# Fitting a helical minibinder to a helix-turn-helix domain

How does a small, soluble protein cover a surface that is partly oily and partly polar? The site considered here mixes aliphatic and aromatic side chains with positively charged residues and stretches of loop backbone. Burying the oily parts is generally favorable, but any polar group buried with them gives up water and needs a new partner.

The target is a helix-turn-helix conjugative transposon-like domain-containing protein from Bacillota, possibly just one domain of it.

Target sequence: MKKAKKLIPFYIIKAANEGDVVAIQYILKHYNGYIAKLSTKVLTDEYSNRYYFVDKTIQEELTAALLQMILKFRI

Starting minibinder, 94 residues: SLENIFQEYLNLVIKMYKEALEKIKKEEKDEKKRKEKIKILTDDFEYYGEEIFAFYLDTYLKDAEGEKIDEKKVREKLDKIAKEADKDFKEVLN

Structure prediction before any mutation:
């Protein structure tokens, strides 16, 4: 049985690949949480407490990579 | 490269879609049934395009973050997706 993941609709993928800014922003927003998760670092203090924070540099690098990929894919 | 692998499989699915589309146009003479088959085929094609795109984005982000990507496993999953697409496209022709 095909389980519907939250897939980006095809017409948005095609528009984004052609440079439509609104479609590109839709995809970036869709992946925003995933990119933030990949960019999250853990700090442990001297009392073994764990603190989570988003590394903005990694987040920006992954966002730029995603943009490049959207434009490279050829439909 | 990853881009080339994903593009290769997308091109394959596009080719299979176009072949099925041409067969429907040639063999289904009833206009209403022909339009219905084309809609179903196109919906199936768009689903697999969406699935390949999602897999590509996930894989590319992991690669960019520094994860080592096993290209053999990527090809195995894409091959499975392409086989499922071929099966679905052929069922529309029946």
């Amino acid at each position: 049985m095909k389980k519907a993941k939250k897939l980006i609709p095809f017409y948005i993928i095609k528009a984004a690949n052609e440079g439509d800014v609104v479609a590109i922003q839709y995809i970036l927003k869709h992946y925003n949480g995933y990119i933030a998760k990949l960019s999250t670092k853990v700090l442990t203090d001297e009392y073994s407490n764990r603190y989570y924070f988003v590394d903005k540099t990694i987040q920006e690098e992954l966002t730029a990579a995603l943009l490049q990929m959207i434009l490279k894919f050829r439909i | 490269s990853l881009e080339n692998i994903f593009q290769e499989y997308l091109n394959l699915v596009i080719k299979m879609y176009k072949e099925a589309l041409e067969k429907i146009k040639k063999e289904e003479k009833d206009e209403k049934k022909r339009k219905e088959k084309i809609k179903i085929l196109t919906d199936d094609f768009e689903y697999y395009g969406e699935e390949i795109f999602a897999f590509y984005l996930d894989t590319y982000l992991k690669d960019a973050e520094g994860e080592k990507i096993d290209e053999k496993k990527v090809r195995e999953k894409l091959d499975k997706i392409a086989k499922e697409a071929d099966k679905d496209f052929k069922e529309v022709l029946n």

All structures here are computer models, and the effects on binding are predicted from them rather than measured. Each variant is made from the best design so far, the incumbent, and compared with it. Mutations always refer to the binder.

## Along the binder's second helix

Is p.Glu50Leu good or bad for binding? Very bad, according to the prediction, so the starting design stays. The binder's Glu50 lies against target Leu7, Ile8, Pro9, Phe10 and Ile13, and hydrogen-bonds to the backbone of that phenylalanine. A leucine side chain cannot make this bond. The binder shifts, leaving Leu50 against target Leu7, Ile8, His30 and Tyr31, which suggests that the glutamate helps hold the helix in register.

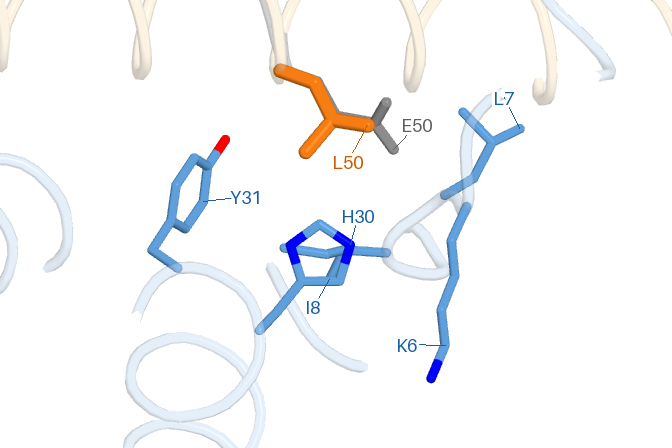
The p.Glu50Leu site, with the old binder overlaid on the new pose, the old side chain gray, the new one orange, and target Lys6, Leu7, Ile8, His30 and Tyr31 blue. Throughout, dashed lines are the polar contacts of just the one model drawn; a bond that most other predictions lack is treated as absent in the text.

Is binding lost with p.Glu65Ala? No, it is predicted to improve, and this variant becomes the incumbent. The binder's Glu65 touches target Leu62, while alanine meets both Leu62 and Leu38. A carboxylate is a poor neighbor for leucines, so removing it plausibly helps. The gain comes even though binder Gln7 loses its contact and hydrogen bond with target Arg74.

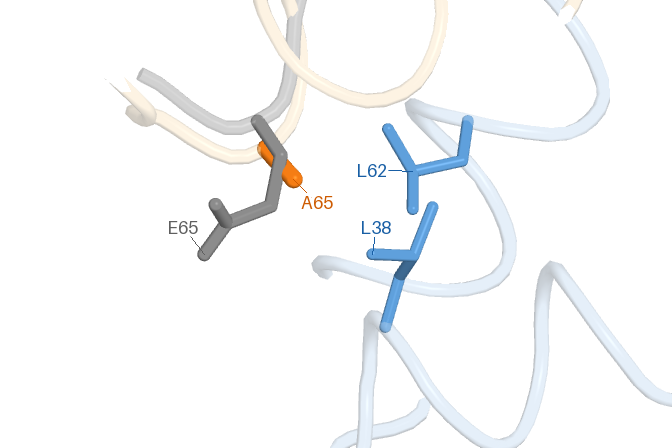
The p.Glu65Ala mutation beside target Leu38 and Leu62.

With Ala65 in place, is the p.Glu50Leu version a better binder than the incumbent? No, it is predicted to be far poorer, and it is dropped. The glutamate's hydrogen bond to the backbone of target Phe10 is again unavailable. This time the binder cannot be placed reliably, so the leucine's contacts are unknown.

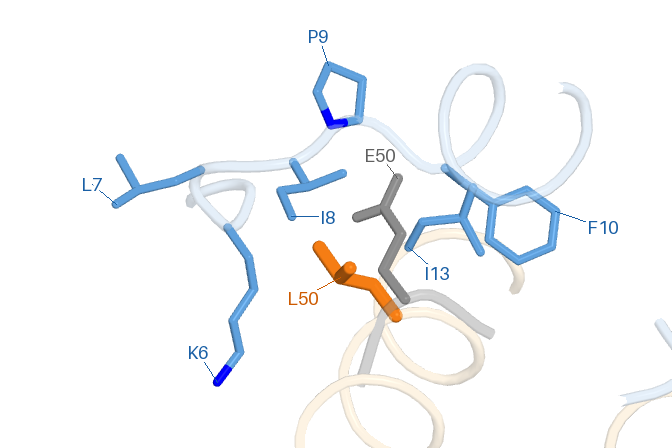
The p.Glu50Leu mutation with target Lys6, Leu7, Ile8, Pro9, Phe10 and Ile13.

Does p.Phe53Ser help or hurt? It hurts predicted binding greatly, so the phenylalanine stays. The binder's Phe53 sits among target Ile8, Ile13, Ile27 and Phe73, whereas serine only grazes target Tyr31, Met69 and Phe73. Binder Tyr47 also loses target Leu7, and binder Glu50 loses target Ile13. A small polar group probably leaves this hydrophobic space unfilled.

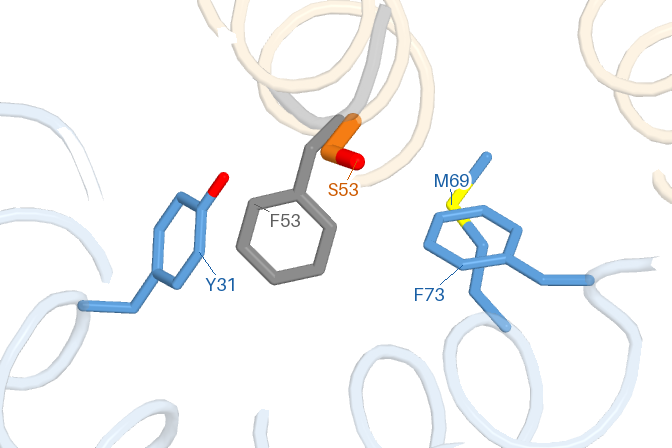
The p.Phe53Ser site, with the old binder overlaid on the new pose, near target Tyr31, Met69 and Phe73.

Does p.Tyr47Ala cost any binding? No, predicted binding is preserved, but a tie leaves the incumbent in place. The binder's Tyr47 rests against target Lys2 and Leu7, and alanine finds no lasting partner. The ring's contact with the target's N-terminal loop therefore seems dispensable.

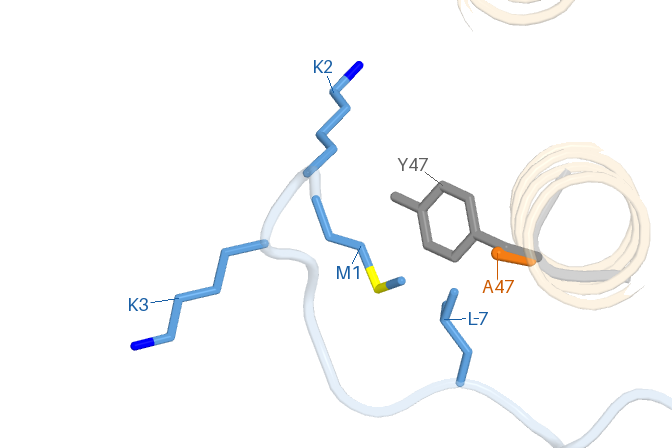
The p.Tyr47Ala mutation near target Met1, Lys2, Lys3 and Leu7.

## Around the target's aromatic and methionine side chains

Is the p.Leu10Tyr/p.Asp58Met version a better binder than the incumbent? Yes, it is predicted to be better, and both mutations carry forward. On the binder's first helix, Leu10 touches target Phe73, and tyrosine reaches Ile75 as well. On the second, Met58 keeps the aspartate's contact with target Tyr34 and adds a hydrogen bond to it from its own backbone. Binder Gln7 regains its bond to target Arg74, though binder Phe53 loses target Phe73. Broader aromatic packing or the removal of a charge could explain the gain, but neither mutation is tested alone.

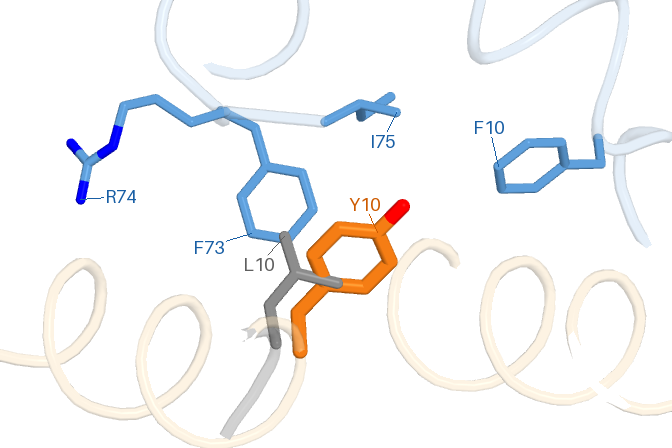
The p.Leu10Tyr mutation with target Phe10, Phe73, Arg74 and Ile75.

Good or bad for binding: p.Tyr60Gly? Good, the prediction says, and the glycine joins the incumbent. Tyr60, on the binder's second helix, lies against target Ala65 and Met69, while glycine hardly reaches Met69. Nearby, binder Phe53 trades target Ile27 and Met69 for Ile70 and Phe73. Binder Tyr56 gains a hydrogen bond to the backbone of target Met69, and binder Leu57 loses touch with that methionine. Glycine usually destabilizes helices, but here removing the ring may let its neighbors settle more favorably.

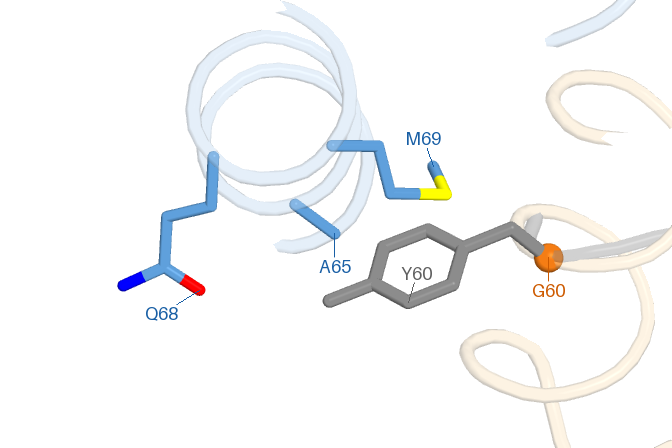
The p.Tyr60Gly mutation opposite target Ala65, Gln68 and Met69.

Does binding decline with p.Leu57Trp? No, it is expected to stay about the same, so leucine remains. The binder's Leu57 meets target Tyr31 and Leu66, and tryptophan extends to Ile8, Ile13, Ile27, Met69 and Ile70 too. However, binder Tyr56 loses its new hydrogen bond, Glu50 loses target Ile13, and Phe53 exchanges target Ile70 for Ile75. The larger ring may take from its neighbors about as much as it adds.

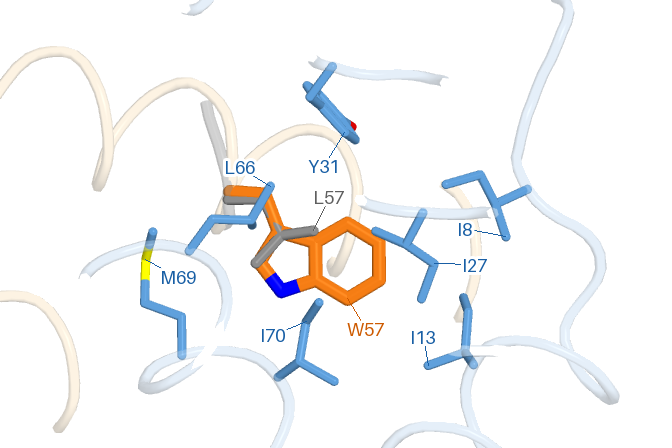
The p.Leu57Trp mutation among target Ile8, Ile13, Ile27, Tyr31, Leu66, Met69 and Ile70.

## Facing the ends of the target chain

Does the p.Tyr47Thr version bind better than the incumbent? No, the two are predicted to be on par. Threonine gives up the tyrosine's contact with target Lys2 and only brushes Leu7. As with alanine, the binder appears to manage without a ring here.

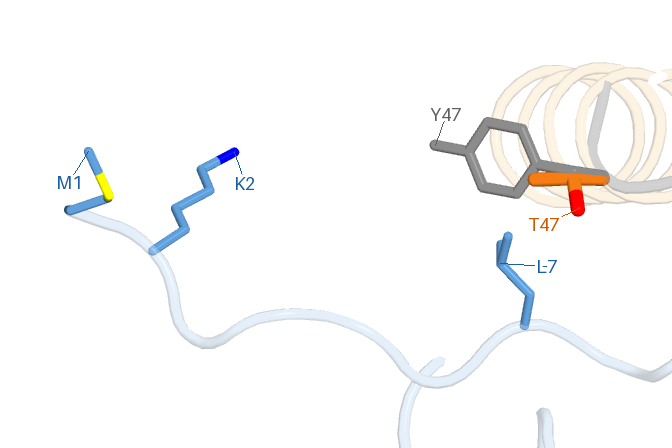
The p.Tyr47Thr mutation near target Met1, Lys2 and Leu7.

Is p.Phe6Asn good or bad for binding? Neither, by prediction. In the incumbent, Phe6 of the first helix makes only glancing contact with target Phe73, and asparagine does likewise. There is probably little packing to lose, in contrast with the binder's Phe53.

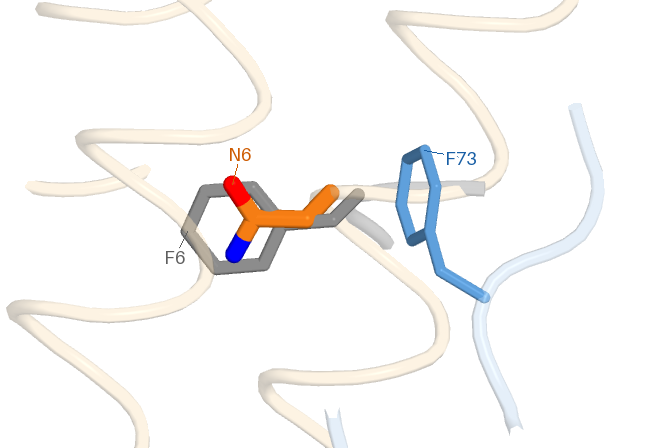
The p.Phe6Asn mutation beside target Phe73.

## The target's leucine patch and its Phe10 ring

Is binding lost with p.Ala65Arg? No, it is preserved in the model. Arginine keeps the alanine's contacts with target Leu38 and Leu62, reaches Ile58, and hydrogen-bonds to the Leu38 backbone. Salt bridges also appear from binder Glu50 to target Lys3 and from binder Asp88 to target Lys2, without a net gain. Since a long side chain fits here, the original glutamate's drawback was more likely its negative charge than its size.

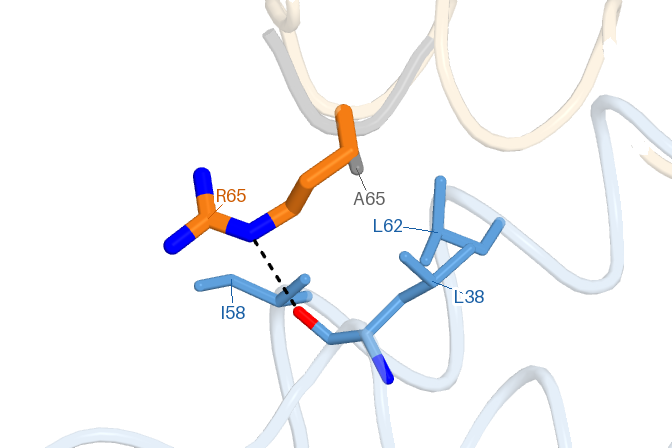
The p.Ala65Arg mutation with target Leu38, Ile58 and Leu62.

Is p.Glu46Arg/p.Glu67Tyr an improvement on the incumbent? No, their computed binding is comparable. Binder position 46 leans on target Phe10 with either charge, perhaps through the carbon stem that both side chains share. In a binder loop, Tyr67 turns the glutamate's faint touch on target Leu38 into a firmer contact, and binder Leu61 picks up target Tyr31. The added packing brings no evident benefit.

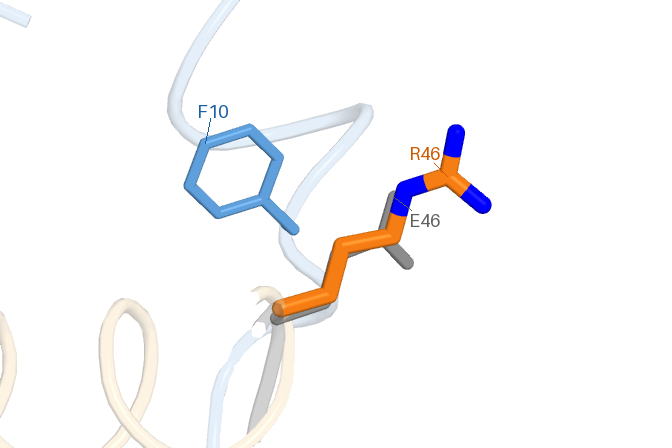
The p.Glu46Arg mutation against target Phe10.

Does p.Tyr10Phe help or harm binding? Neither, as modelled, so tyrosine stays. The binder's new phenylalanine keeps target Phe73 and Ile75 and also touches the target's own Phe10, while binder Asp44 forms a salt bridge with target Lys2. The tyrosine's hydroxyl appears unnecessary.

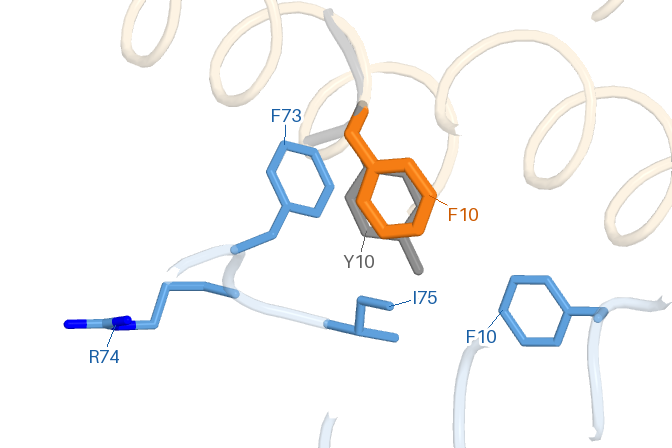
The binder's p.Tyr10Phe mutation with target Phe10, Phe73, Arg74 and Ile75.

Does binding suffer with p.Phe45Gly/p.Ala65Thr? No, it is predicted to hold. Glycine removes the contact between binder Phe45 and target Phe10, while threonine keeps the alanine's contacts with target Leu38 and Leu62. Binder Tyr47 also reaches target Lys3. Both mutations may be harmless, although opposing effects could be cancelling.

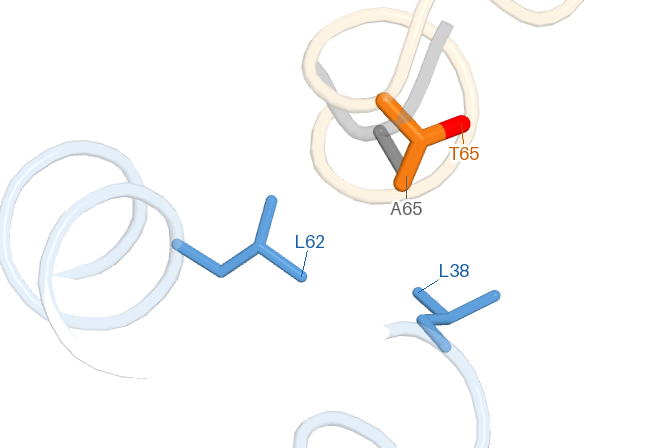
The p.Ala65Thr mutation beside target Leu38 and Leu62.

## Polar side chains on both binder helices

Is the p.Glu51Thr version a better binder than the incumbent? No, the prediction puts them level. Both side chains merely skim target Leu7 from the binder's second helix, so the change in length and charge probably has little to act on.

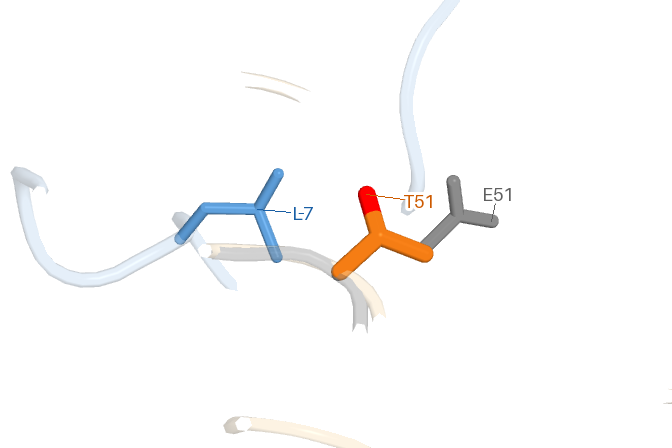
The p.Glu51Thr mutation near target Leu7.

Good or bad for binding: p.Lys62Arg? Neither, in the calculation. The binder's Lys62 lightly touches target Tyr34 and Leu38, whereas arginine rests more fully on Tyr34, and binder Asp88 gains a salt bridge to target Lys2. Arginine's flat end often suits aromatic rings, and the contacts do not explain why no gain follows.

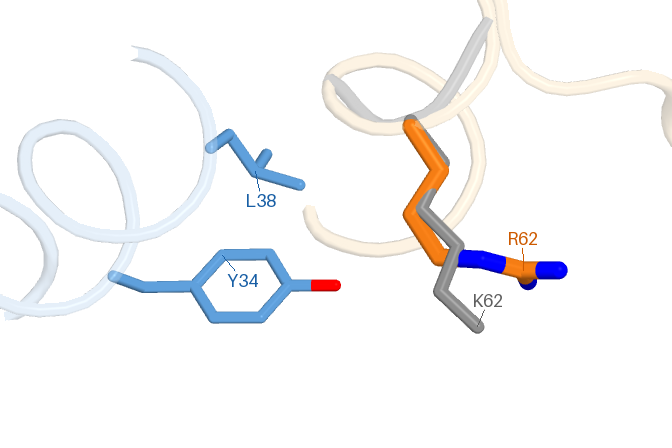
The p.Lys62Arg mutation with target Tyr34 and Leu38.

Is binding lost with p.Glu3Leu? No, it is expected to be retained. Near the start of the binder's first helix, Glu3 forms a salt bridge with target Lys72, and leucine contacts target Phe73 instead. Binder Tyr47 and Leu61 also gain target Lys3 and Tyr31, respectively. Salt bridges open to water are often worth little, so modest packing may be a fair exchange.

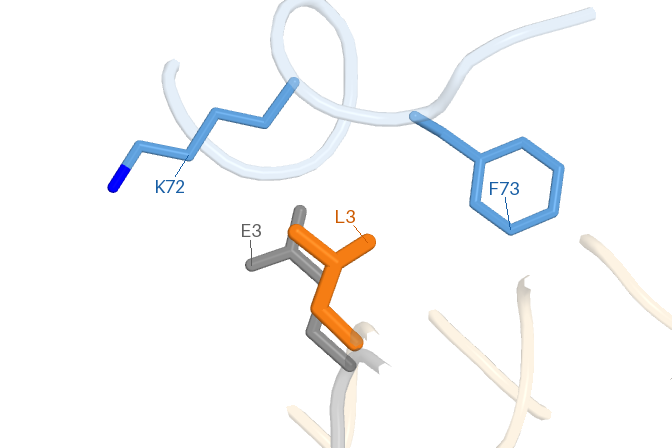
The p.Glu3Leu mutation beside target Lys72 and Phe73.

Does the p.Tyr56Met version outdo the incumbent? No, they are predicted to bind similarly. The binder's Tyr56 touches target Met69 and Phe73 and hydrogen-bonds to the Met69 backbone. Methionine keeps only the Phe73 contact, but binder Leu57 regains target Met69, which may compensate.

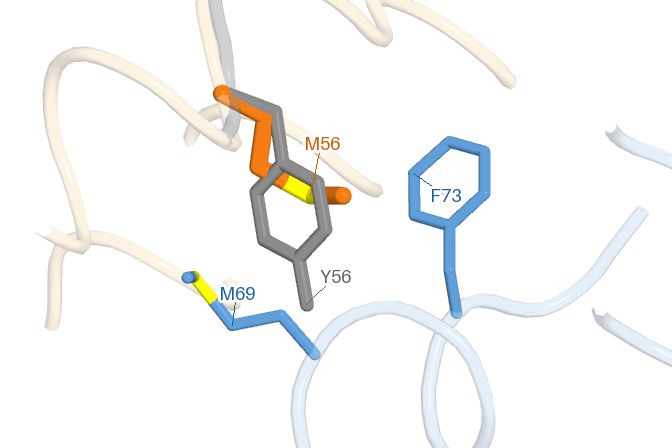
The p.Tyr56Met mutation with target Met69 and Phe73.

Is p.Glu46Ser good or bad for binding? Neither, according to the model. Serine touches target Phe10 as the glutamate does. Together with the earlier arginine variant, this suggests that binder position 46 needs no particular charge or length.

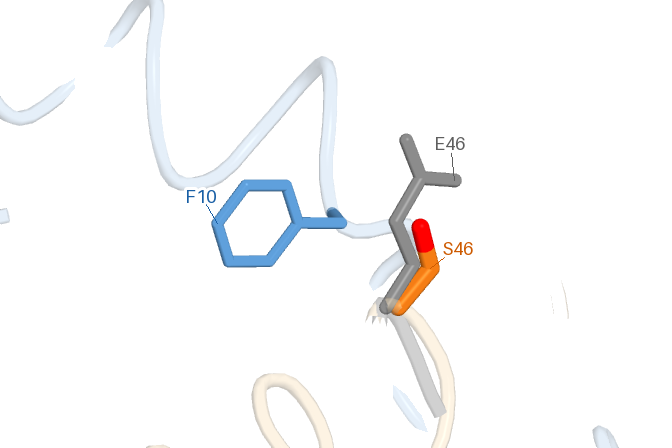
The p.Glu46Ser mutation against target Phe10.

## The interface as a whole

The best design overall is p.Leu10Tyr/p.Asp58Met/p.Tyr60Gly/p.Glu65Ala. It is predicted to bind far better than the starting design, and its interface is modelled with confidence.

Final sequence: SLENIFQEYYNLVIKMYKEALEKIKKEEKDEKKRKEKIKILTDDFEYYGEEIFAFYLMTGLKDAAGEKIDEKKVREKLDKIAKEADKDFKEVLN

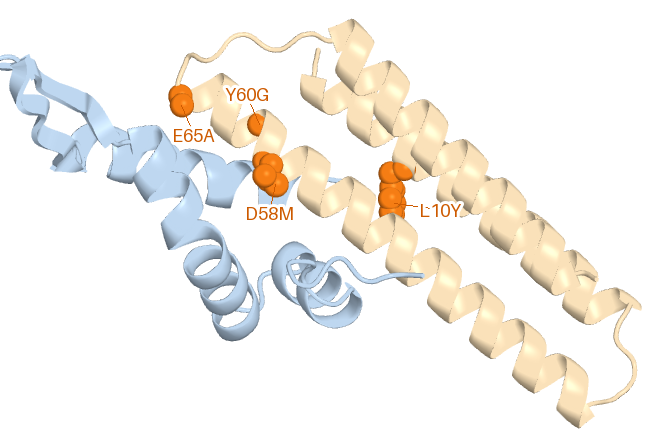
The final complex, with the target pale blue, the binder pale orange, and side chains that differ from the start shown as orange spheres.

The predictions favor a binder anchored by Glu50, which hydrogen-bonds to the backbone of target Phe10, and by Phe53, whose ring lies against target Ile13, Ile70 and Phe73. The binder's Leu57 and Leu61 continue the hydrophobic strip, and its Gln7 bonds to the backbone of target Arg74, although positions 7 and 61 are untested.

Around those anchors, the favored binder combines an aromatic ring at position 10 with methionine at 58, a pair whose contributions remain unseparated. It has glycine rather than tyrosine at 60, and alanine at 65, where arginine serves about equally well. Binder positions 3, 6, 46, 47, 51, 56 and 62 tolerate the replacements tried, and extra bulk at 57 brings no predicted advantage. What the predictions advise against is trading the hydrogen-bonding glutamate at 50 for an oily side chain, shrinking the ring at 53 to a small polar group, or placing a negative charge at 65 beside the target's leucines.